A binder for this site on an Arthrobacter Hpt domain-containing protein faces a mixed chemical problem. The largely helical surface sets leucines, alanines and a phenylalanine among glutamates and arginines. Covering nonpolar groups is generally favorable, but shielding a charge from water is costly unless it finds a partner.

The target sequence is: MQQPILDRAAFSRLVTNLGSFERAASAVSDFTFRLDERILLIEHTVDGSDDHAWRSAVQGLRTAAATAGAGRIAATAAMLLEPGARDAHTARGLIDQLRSDGRVFTLAHSALREELAFASELTSRRRP

The starting design, a 63-residue minibinder, is: MSIEERIMRLFKELQQLIDEDSPYPKEVKEEMEKVKKNPSKETLKEALRKIFEIAEKVAEENN

Folding the sequences together gives this model.
Amino acid sequence: MQQPILDRAAFSRLVTNLGSFERAASAVSDFTFRLDERILLIEHTVDGSDDHAWRSAVQGLRTAAATAGAGRIAATAAMLLEPGARDAHTARGLIDQLRSDGRVFTLAHSALREELAFASELTSRRRP
Amino acid sequence: MSIEERIMRLFKELQQLIDEDSPYPKEVKEEMEKVKKNPSKETLKEALRKIFEIAEKVAEENN
Repeated sequence: MQQPILDRAAFSRLVTNLGSFERAASAVSDFTFRLDERILLIEHTVDGSDDHAWRSAVQGLRTAAATAGAGRIAATAAMLLEPGARDAHTARGLIDQLRSDGRVFTLAHSALREELAFASELTSRRRP
Repeated sequence: MSIEERIMRLFKELQQLIDEDSPYPKEVKEEMEKVKKNPSKETLKEALRKIFEIAEKVAEENN
């Protein structure tokens, strides 16, 4: 079973937990704005001597991605935490996947926001 | 910016993520033409679903 690029159920839970679509959408936008920074930190720490810094960066991404509904990104971050994944060849492939999936997630979220905004507009209009 | 313009922008962003050797460039063009010919509420809503669907498929193929 593959993890979805965007988990709609996770987004629905975020709406419930934060109390509004606007707050949930803002939280996900914050995630997407900071995603490149998070990936760069992981990449920057992969070759360093501080295993704690690297693991902390990866866990931070994993947690933020799970909250935002970025299921594939969260799953890839989990793979980076497995023993041996810090190997330069293995980590590079997973980091490349994070970058690719990040761009797709951002697009998918934008489409979802438009779809939900469009549905909200329809329900607020009078219908014959 | 109208909803139609925002949707066309999303299609263009999707095109930048697609491998030219895949079938998705043609599929995206076809979906964009449907929107241009008939920008009804139903057509626009379907376009958004298609953008999401194609994005998911692109993510699957990038692995």

All structures and outcomes here are computed rather than measured, with each effect judged by comparing predicted interfaces. The binder meets the target through its first and third helices. Every mutation is made in the binder, and each round starts from the best design so far, called the parent.

## Round 1: L14M and A55F

Could L14M with A55F strengthen binding? No, predicted binding is far weaker, and the parent stays.

In the parent, binder L14 rests against target L107, and binder A55 just grazes target V104. The variant cannot be placed reliably on the target, so its contacts are unknown. A phenyl ring may be too bulky for the alanine's space, though the methionine could also contribute.

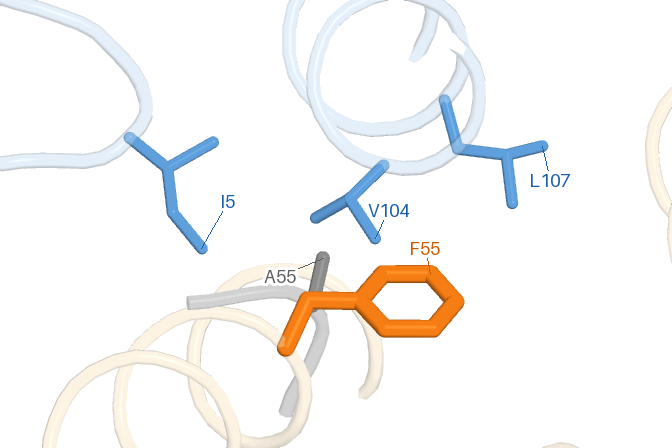
Binder A55F is shown with target I5, V104 and L107, with the old side chain gray, the new one orange and target residues blue. Throughout, dashed lines are the polar contacts of just the one model drawn; the text goes by what most predictions agree on, which may be fewer bonds.

## Round 2: I3P and K41Q

True or false: I3P with K41Q would raise affinity? False; predicted affinity stays about level, and neither mutation is kept.

Proline gives up the contacts of binder I3 with target E114 and F118. Glutamine at binder position 41 keeps target F118 and loses L122, but removes a positive charge from beside target R125. Lost packing and relieved repulsion may roughly cancel.

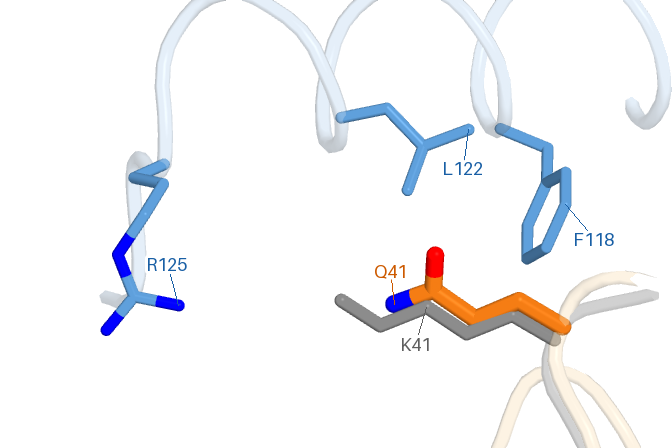
Binder K41Q is shown with target F118, L122 and R125.

## Round 3: I3R and K41D

Which binds more strongly, the parent or the variant with I3R and K41D? The variant is predicted to be stronger and becomes the parent.

Binder R3 still lies against target F118 and adds salt bridges to E114 and E121. Binder D41 retains contact with target F118 and L122, and forms a salt bridge with R125 where lysine presented a like charge. Binder K45 also reaches target L122. Better charge matching probably explains the gain, though the two mutations' shares cannot be separated.

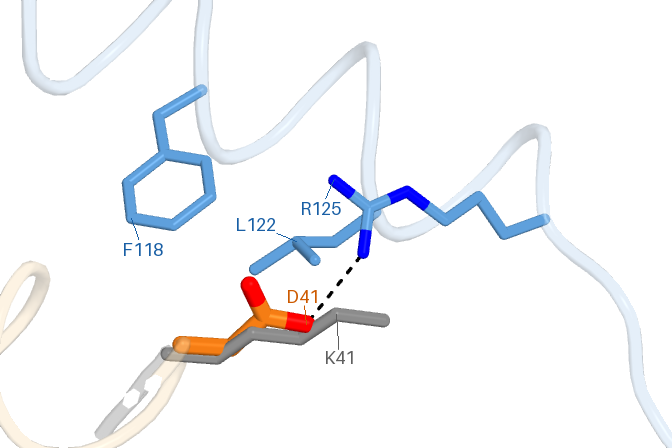
Binder K41D is shown with target F118, L122 and R125.

## Round 4: F52V and A59Q

Could F52V with A59Q tighten binding? No, binding is expected to fall sharply, so the pair is dropped.

Binder F52 nestles against target L6, R8 and A108, whereas the smaller valine only skims A108 and A111. Binder Q59 hydrogen-bonds to target R72 and D101 but loses alanine's contact with I5. Elsewhere some contacts form and others vanish, including those of binder D41 and K45 with target L122. The new bonds apparently cannot make up for the disturbed fit.

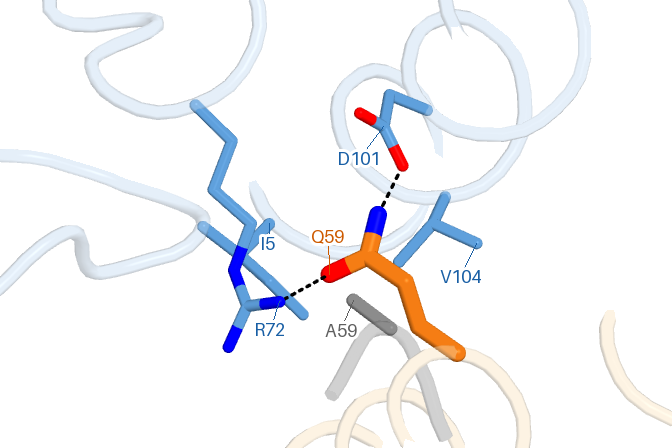
Binder A59Q is shown with target I5, R72, D101 and V104.

## Round 5: F52L and E56P

True or false: F52L with E56P would improve affinity? False; modelled affinity drops steeply, and the parent stands.

The parent uses F52 to cover target L6, R8 and A108, and E56 to hydrogen-bond to the backbone of target I5 and L6. No trustworthy bound arrangement emerges for the variant. Proline cannot make those side-chain bonds and may distort the third helix, while losing the aromatic ring may add to the cost.

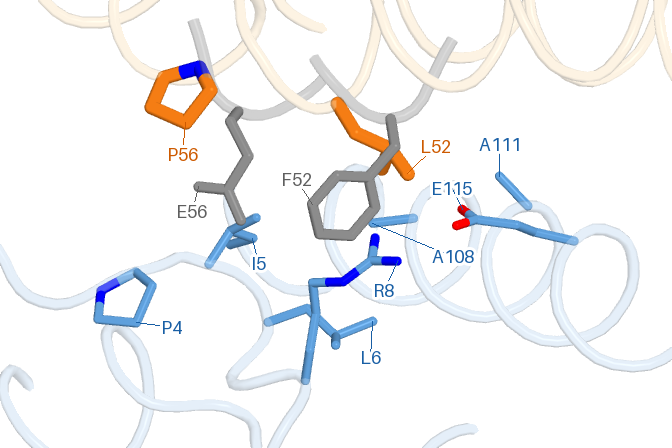
Binder F52L and E56P, laid onto the parent's pose, are shown with target P4, I5, L6, R8, A108, A111 and E115.

## Round 6: R3Y and A59V

How does R3Y with A59V rank against the parent? The parent is predicted to bind far more strongly and is retained.

Binder Y3 touches target E114 and F118 and hydrogen-bonds to the E114 backbone, but both of arginine's salt bridges disappear. Binder V59 keeps alanine's target neighbors, I5, R72 and V104, with a backbone hydrogen bond to R72. Lost charge pairing is a plausible cause, although valine's branched bulk may also suit this helical position poorly.

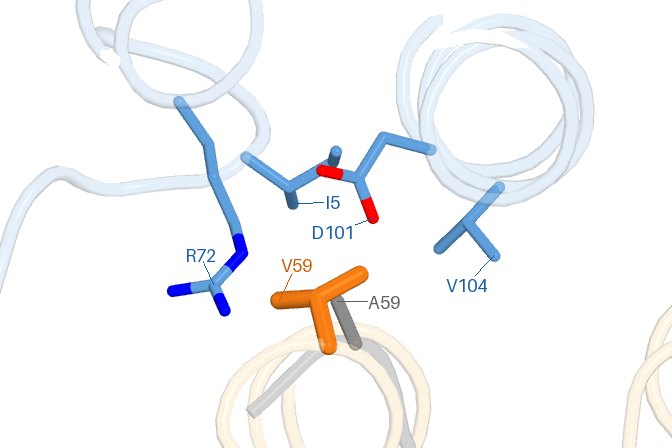
Binder A59V is shown with target I5, R72, D101 and V104.

## Round 7: V28I and K45L

Could V28I with K45L boost binding? Yes, predicted binding improves, and both mutations carry forward.

Binder position 28, in the second helix, has no lasting target contact before or after. Binder K45 lies against target F118 and L122, while its replacement meets E115 and F118. Leucine plausibly makes a better nonpolar partner for the ring. Binder R49 also gains a salt bridge to target E115, and binder F52 reaches target L112, although binder E56 loses its hold on target I5. An indirect contribution from V28I remains possible.

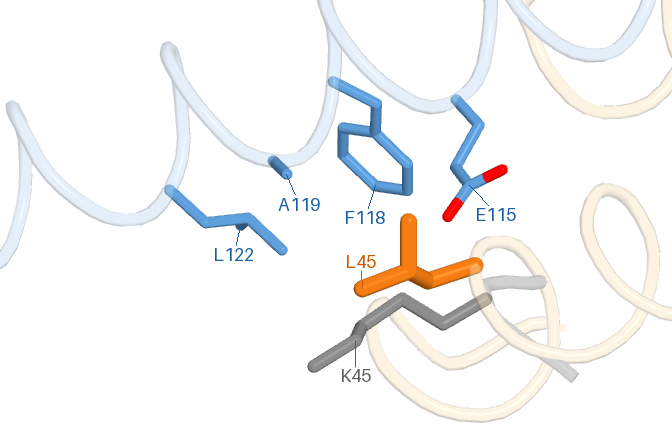
Binder K45L is shown with target E115, F118, A119 and L122.

## Round 8: L45D and E56D

True or false: L45D with E56D would increase affinity? False; computed affinity is much lower, and both are discarded.

Binder D45 scarcely reaches target F118, giving up leucine's packing there and against E115. Binder D56 hydrogen-bonds to the backbone of target I5, which the parent's glutamate only brushes, but binder R3 loses its bridge to target E121. A short, negative side chain probably fits poorly beside an aromatic ring and a glutamate.

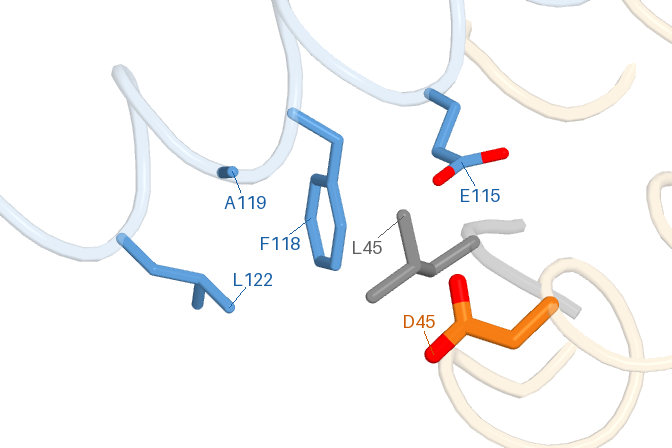
Binder L45D is shown with target E115, F118, A119 and L122.

## Round 9: E4Q and E60A

Which holds the target more tightly, the parent or the variant with E4Q and E60A? Neither; they look equivalent in the prediction, so the parent stays.

Binder position 4 makes no consistent contact in either form, and position 60 only skirts target Q2 and R72. Binder E56 gains contacts with target P4 and I5, including a hydrogen bond to the I5 backbone, without evident benefit.

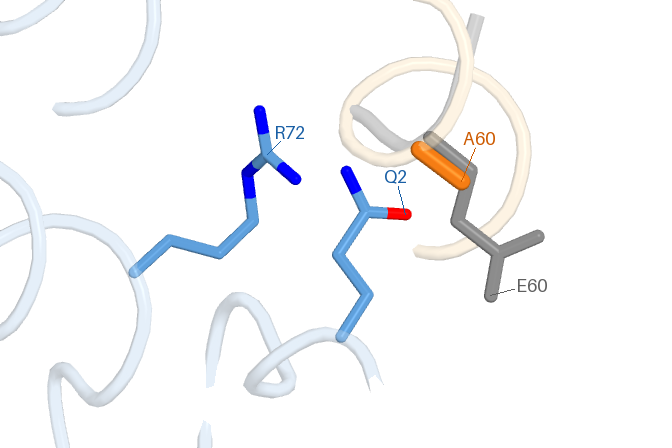
Binder E60A is shown with target Q2 and R72.

## Round 10: L48K and A59I

Could L48K with A59I strengthen the interaction? No, it is predicted to weaken greatly, and neither mutation is kept.

In the parent, binder L48 lies against target E114 and E115, while binder A59 meets target I5 and bonds through its backbone to R72. The variant has no dependable placement. Lysine might seem a natural partner for two glutamates, but leucine's nonpolar packing may matter more, or isoleucine may crowd position 59.

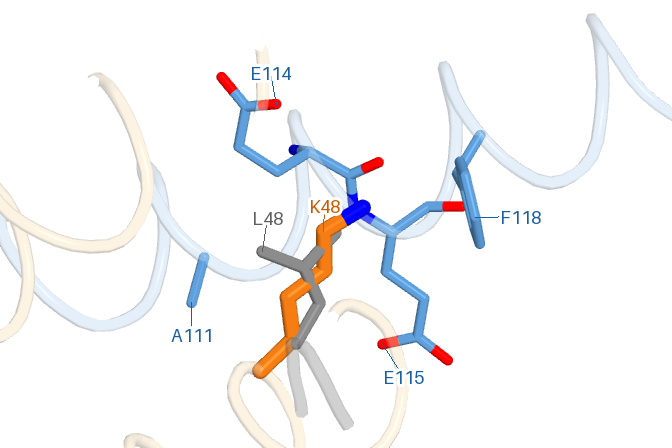
Binder L48K is shown with target A111, E114, E115 and F118.

## Round 11: F52Q and N63S

True or false: F52Q with N63S would boost affinity? True, predicted affinity goes up, and this variant becomes the parent.

Binder F52 contacts target L6, R8, A108 and L112. Glutamine instead hydrogen-bonds to target R8 and E115 while resting against A111 and L112. Its amide can both accept and donate hydrogen bonds, which may suit a spot between opposite charges. At the binder's tip, S63 hydrogen-bonds to target R72, replacing asparagine's glancing contacts. Either mutation, or both, could supply the gain.

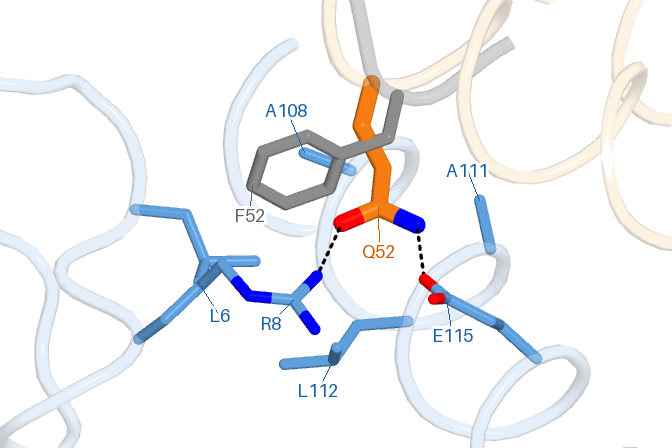
Binder F52Q is shown with target L6, R8, A108, A111, L112 and E115.

## Round 12: E31Q and E60A

Where does E31Q with E60A rank beside the parent? Their predicted binding is about equal, and the parent is retained.

Binder position 31, in the second helix, engages the target in neither form, and position 60 still only grazes target Q2 and R72. Binder L45 loses contact with target E115 at no apparent cost.

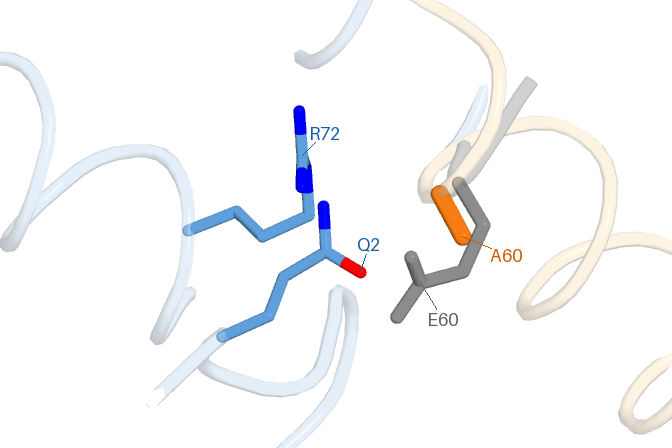
Binder E60A is shown with target Q2 and R72.

## Round 13: E46Q and E60A

Could E46Q with E60A improve binding? No, binding is expected to stay level, and the pair is set aside.

Although binder position 46 belongs to the third helix, neither glutamate nor glutamine there holds a target contact. Position 60 remains at the fringe, near target Q2 and R72, so these two binder charges seem dispensable.

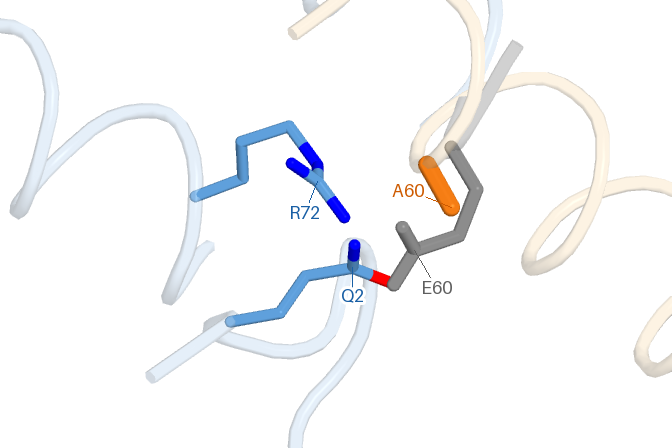
Binder E60A is shown with target Q2 and R72.

## Round 14: P23D and E60A

True or false: P23D with E60A would raise affinity? False; modelled affinity hardly moves, and the parent stands.

Neither proline nor aspartate at binder position 23, in the second helix, makes a persistent target contact. Binder A60 brushes target Q2 and R72 as glutamate does, leaving the interface essentially unchanged.

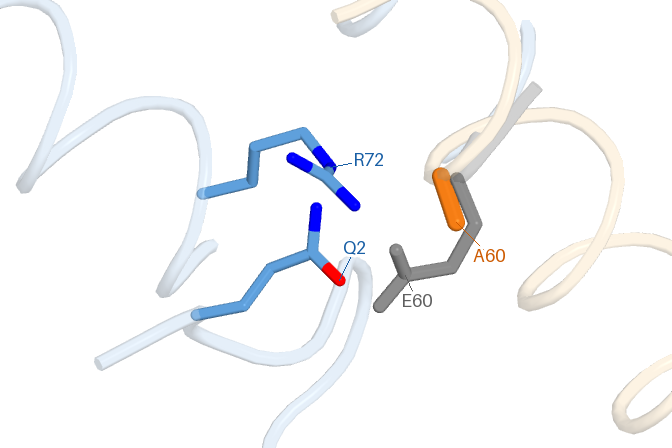
Binder E60A is shown with target Q2 and R72.

## Round 15: L10Y and Q52I

Which binds more strongly, the parent or the variant with L10Y and Q52I? The parent does, by a wide predicted margin, and it stays.

Binder L10 sits against target L107, S110 and A111. Tyrosine hydrogen-bonds to target S110 and the A111 backbone and reaches E114, but leaves L107. Binder I52 keeps contact with target A111 and L112 yet cannot reproduce glutamine's bonds to R8 and E115. Binder E56 also loses its bond to the target L6 backbone. The lost bonds, tyrosine's bulk, or both may be responsible.

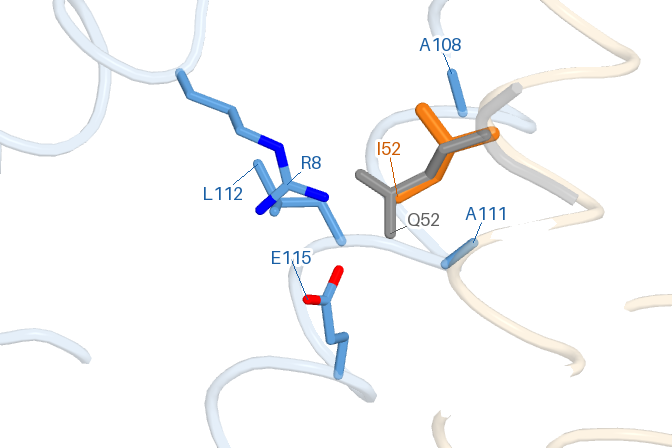
Binder Q52I is shown with target R8, A108, A111, L112 and E115.

## Round 16: L17M and E33D

Could L17M with E33D tighten binding? No, computed binding stays about the same, and neither is carried forward.

Binder M17 keeps leucine's contacts with target R103 and V104 and adds L107, but binder L10 lets go of that same residue, suggesting an even trade. Binder position 33, in the second helix, has no stable target contact either way.

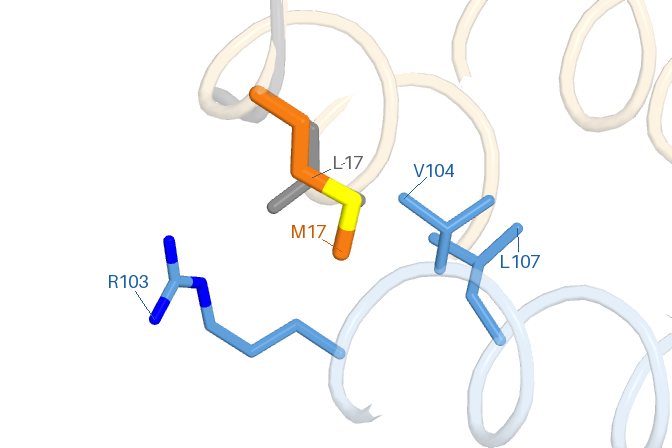
Binder L17M is shown with target R103, V104 and L107.

## Round 17: E13T and E53Q

True or false: E13T with E53Q would increase affinity? False; predicted affinity stays level, and the parent remains.

Binder T13 settles against target L107, which glutamate only skims, while position 53 has no regular target partner in either form. Binder L10 loses target S110, and binder E56 loses its bond to the target L6 backbone. These small shifts may offset one another.

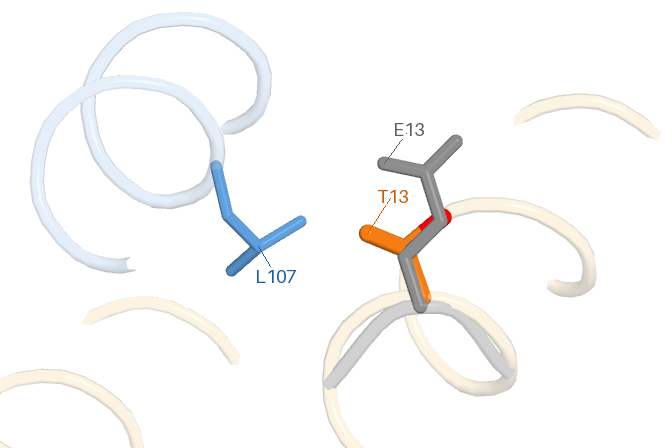
Binder E13T is shown with target L107.

## What this target wants from a binder

The best design comes from round 11 and carries I3R, V28I, K41D, K45L, F52Q and N63S. It is predicted to bind far better than the starting design, with a confidently modelled interface.

Its sequence is: MSREERIMRLFKELQQLIDEDSPYPKEIKEEMEKVKKNPSDETLLEALRKIQEIAEKVAEENS

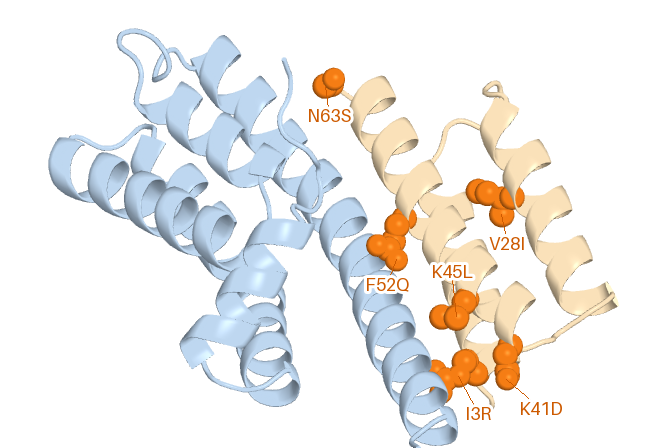
The whole final complex is shown with the target pale blue, the binder pale orange and side chains that differ from the start as orange spheres.

Because mutations come in pairs, preferences at single positions are inferences. The predictions favor a nonpolar center, with binder L10, L14, L17, L48 and I51 along the target stretch that includes V104, L107 and A111, and binder L44 and L45 against target F118.

Around that center, they favor complementary charges: arginine at binder positions 3, 6 and 49 facing the target's cluster of E114, E115 and E121, and aspartate at binder position 41 facing target R125. Toward the binder's C-terminus, they favor hydrogen bonding, from Q52 to target R8 and E115, from E56 to the backbone of target I5 and L6, from N62 to target S100, and from S63 to target R72. Binder position 59 appears best kept small, since glutamine, valine and isoleucine all occur in much poorer designs.

The predictions also disfavor pairs that put an aliphatic side chain at binder position 52, aspartate at 45, lysine at 48, proline at 56, or an aromatic ring at 10 or 55. Changes at peripheral binder positions 4, 23, 31, 33, 46, 53 and 60 appear tolerated but bring no predicted gain.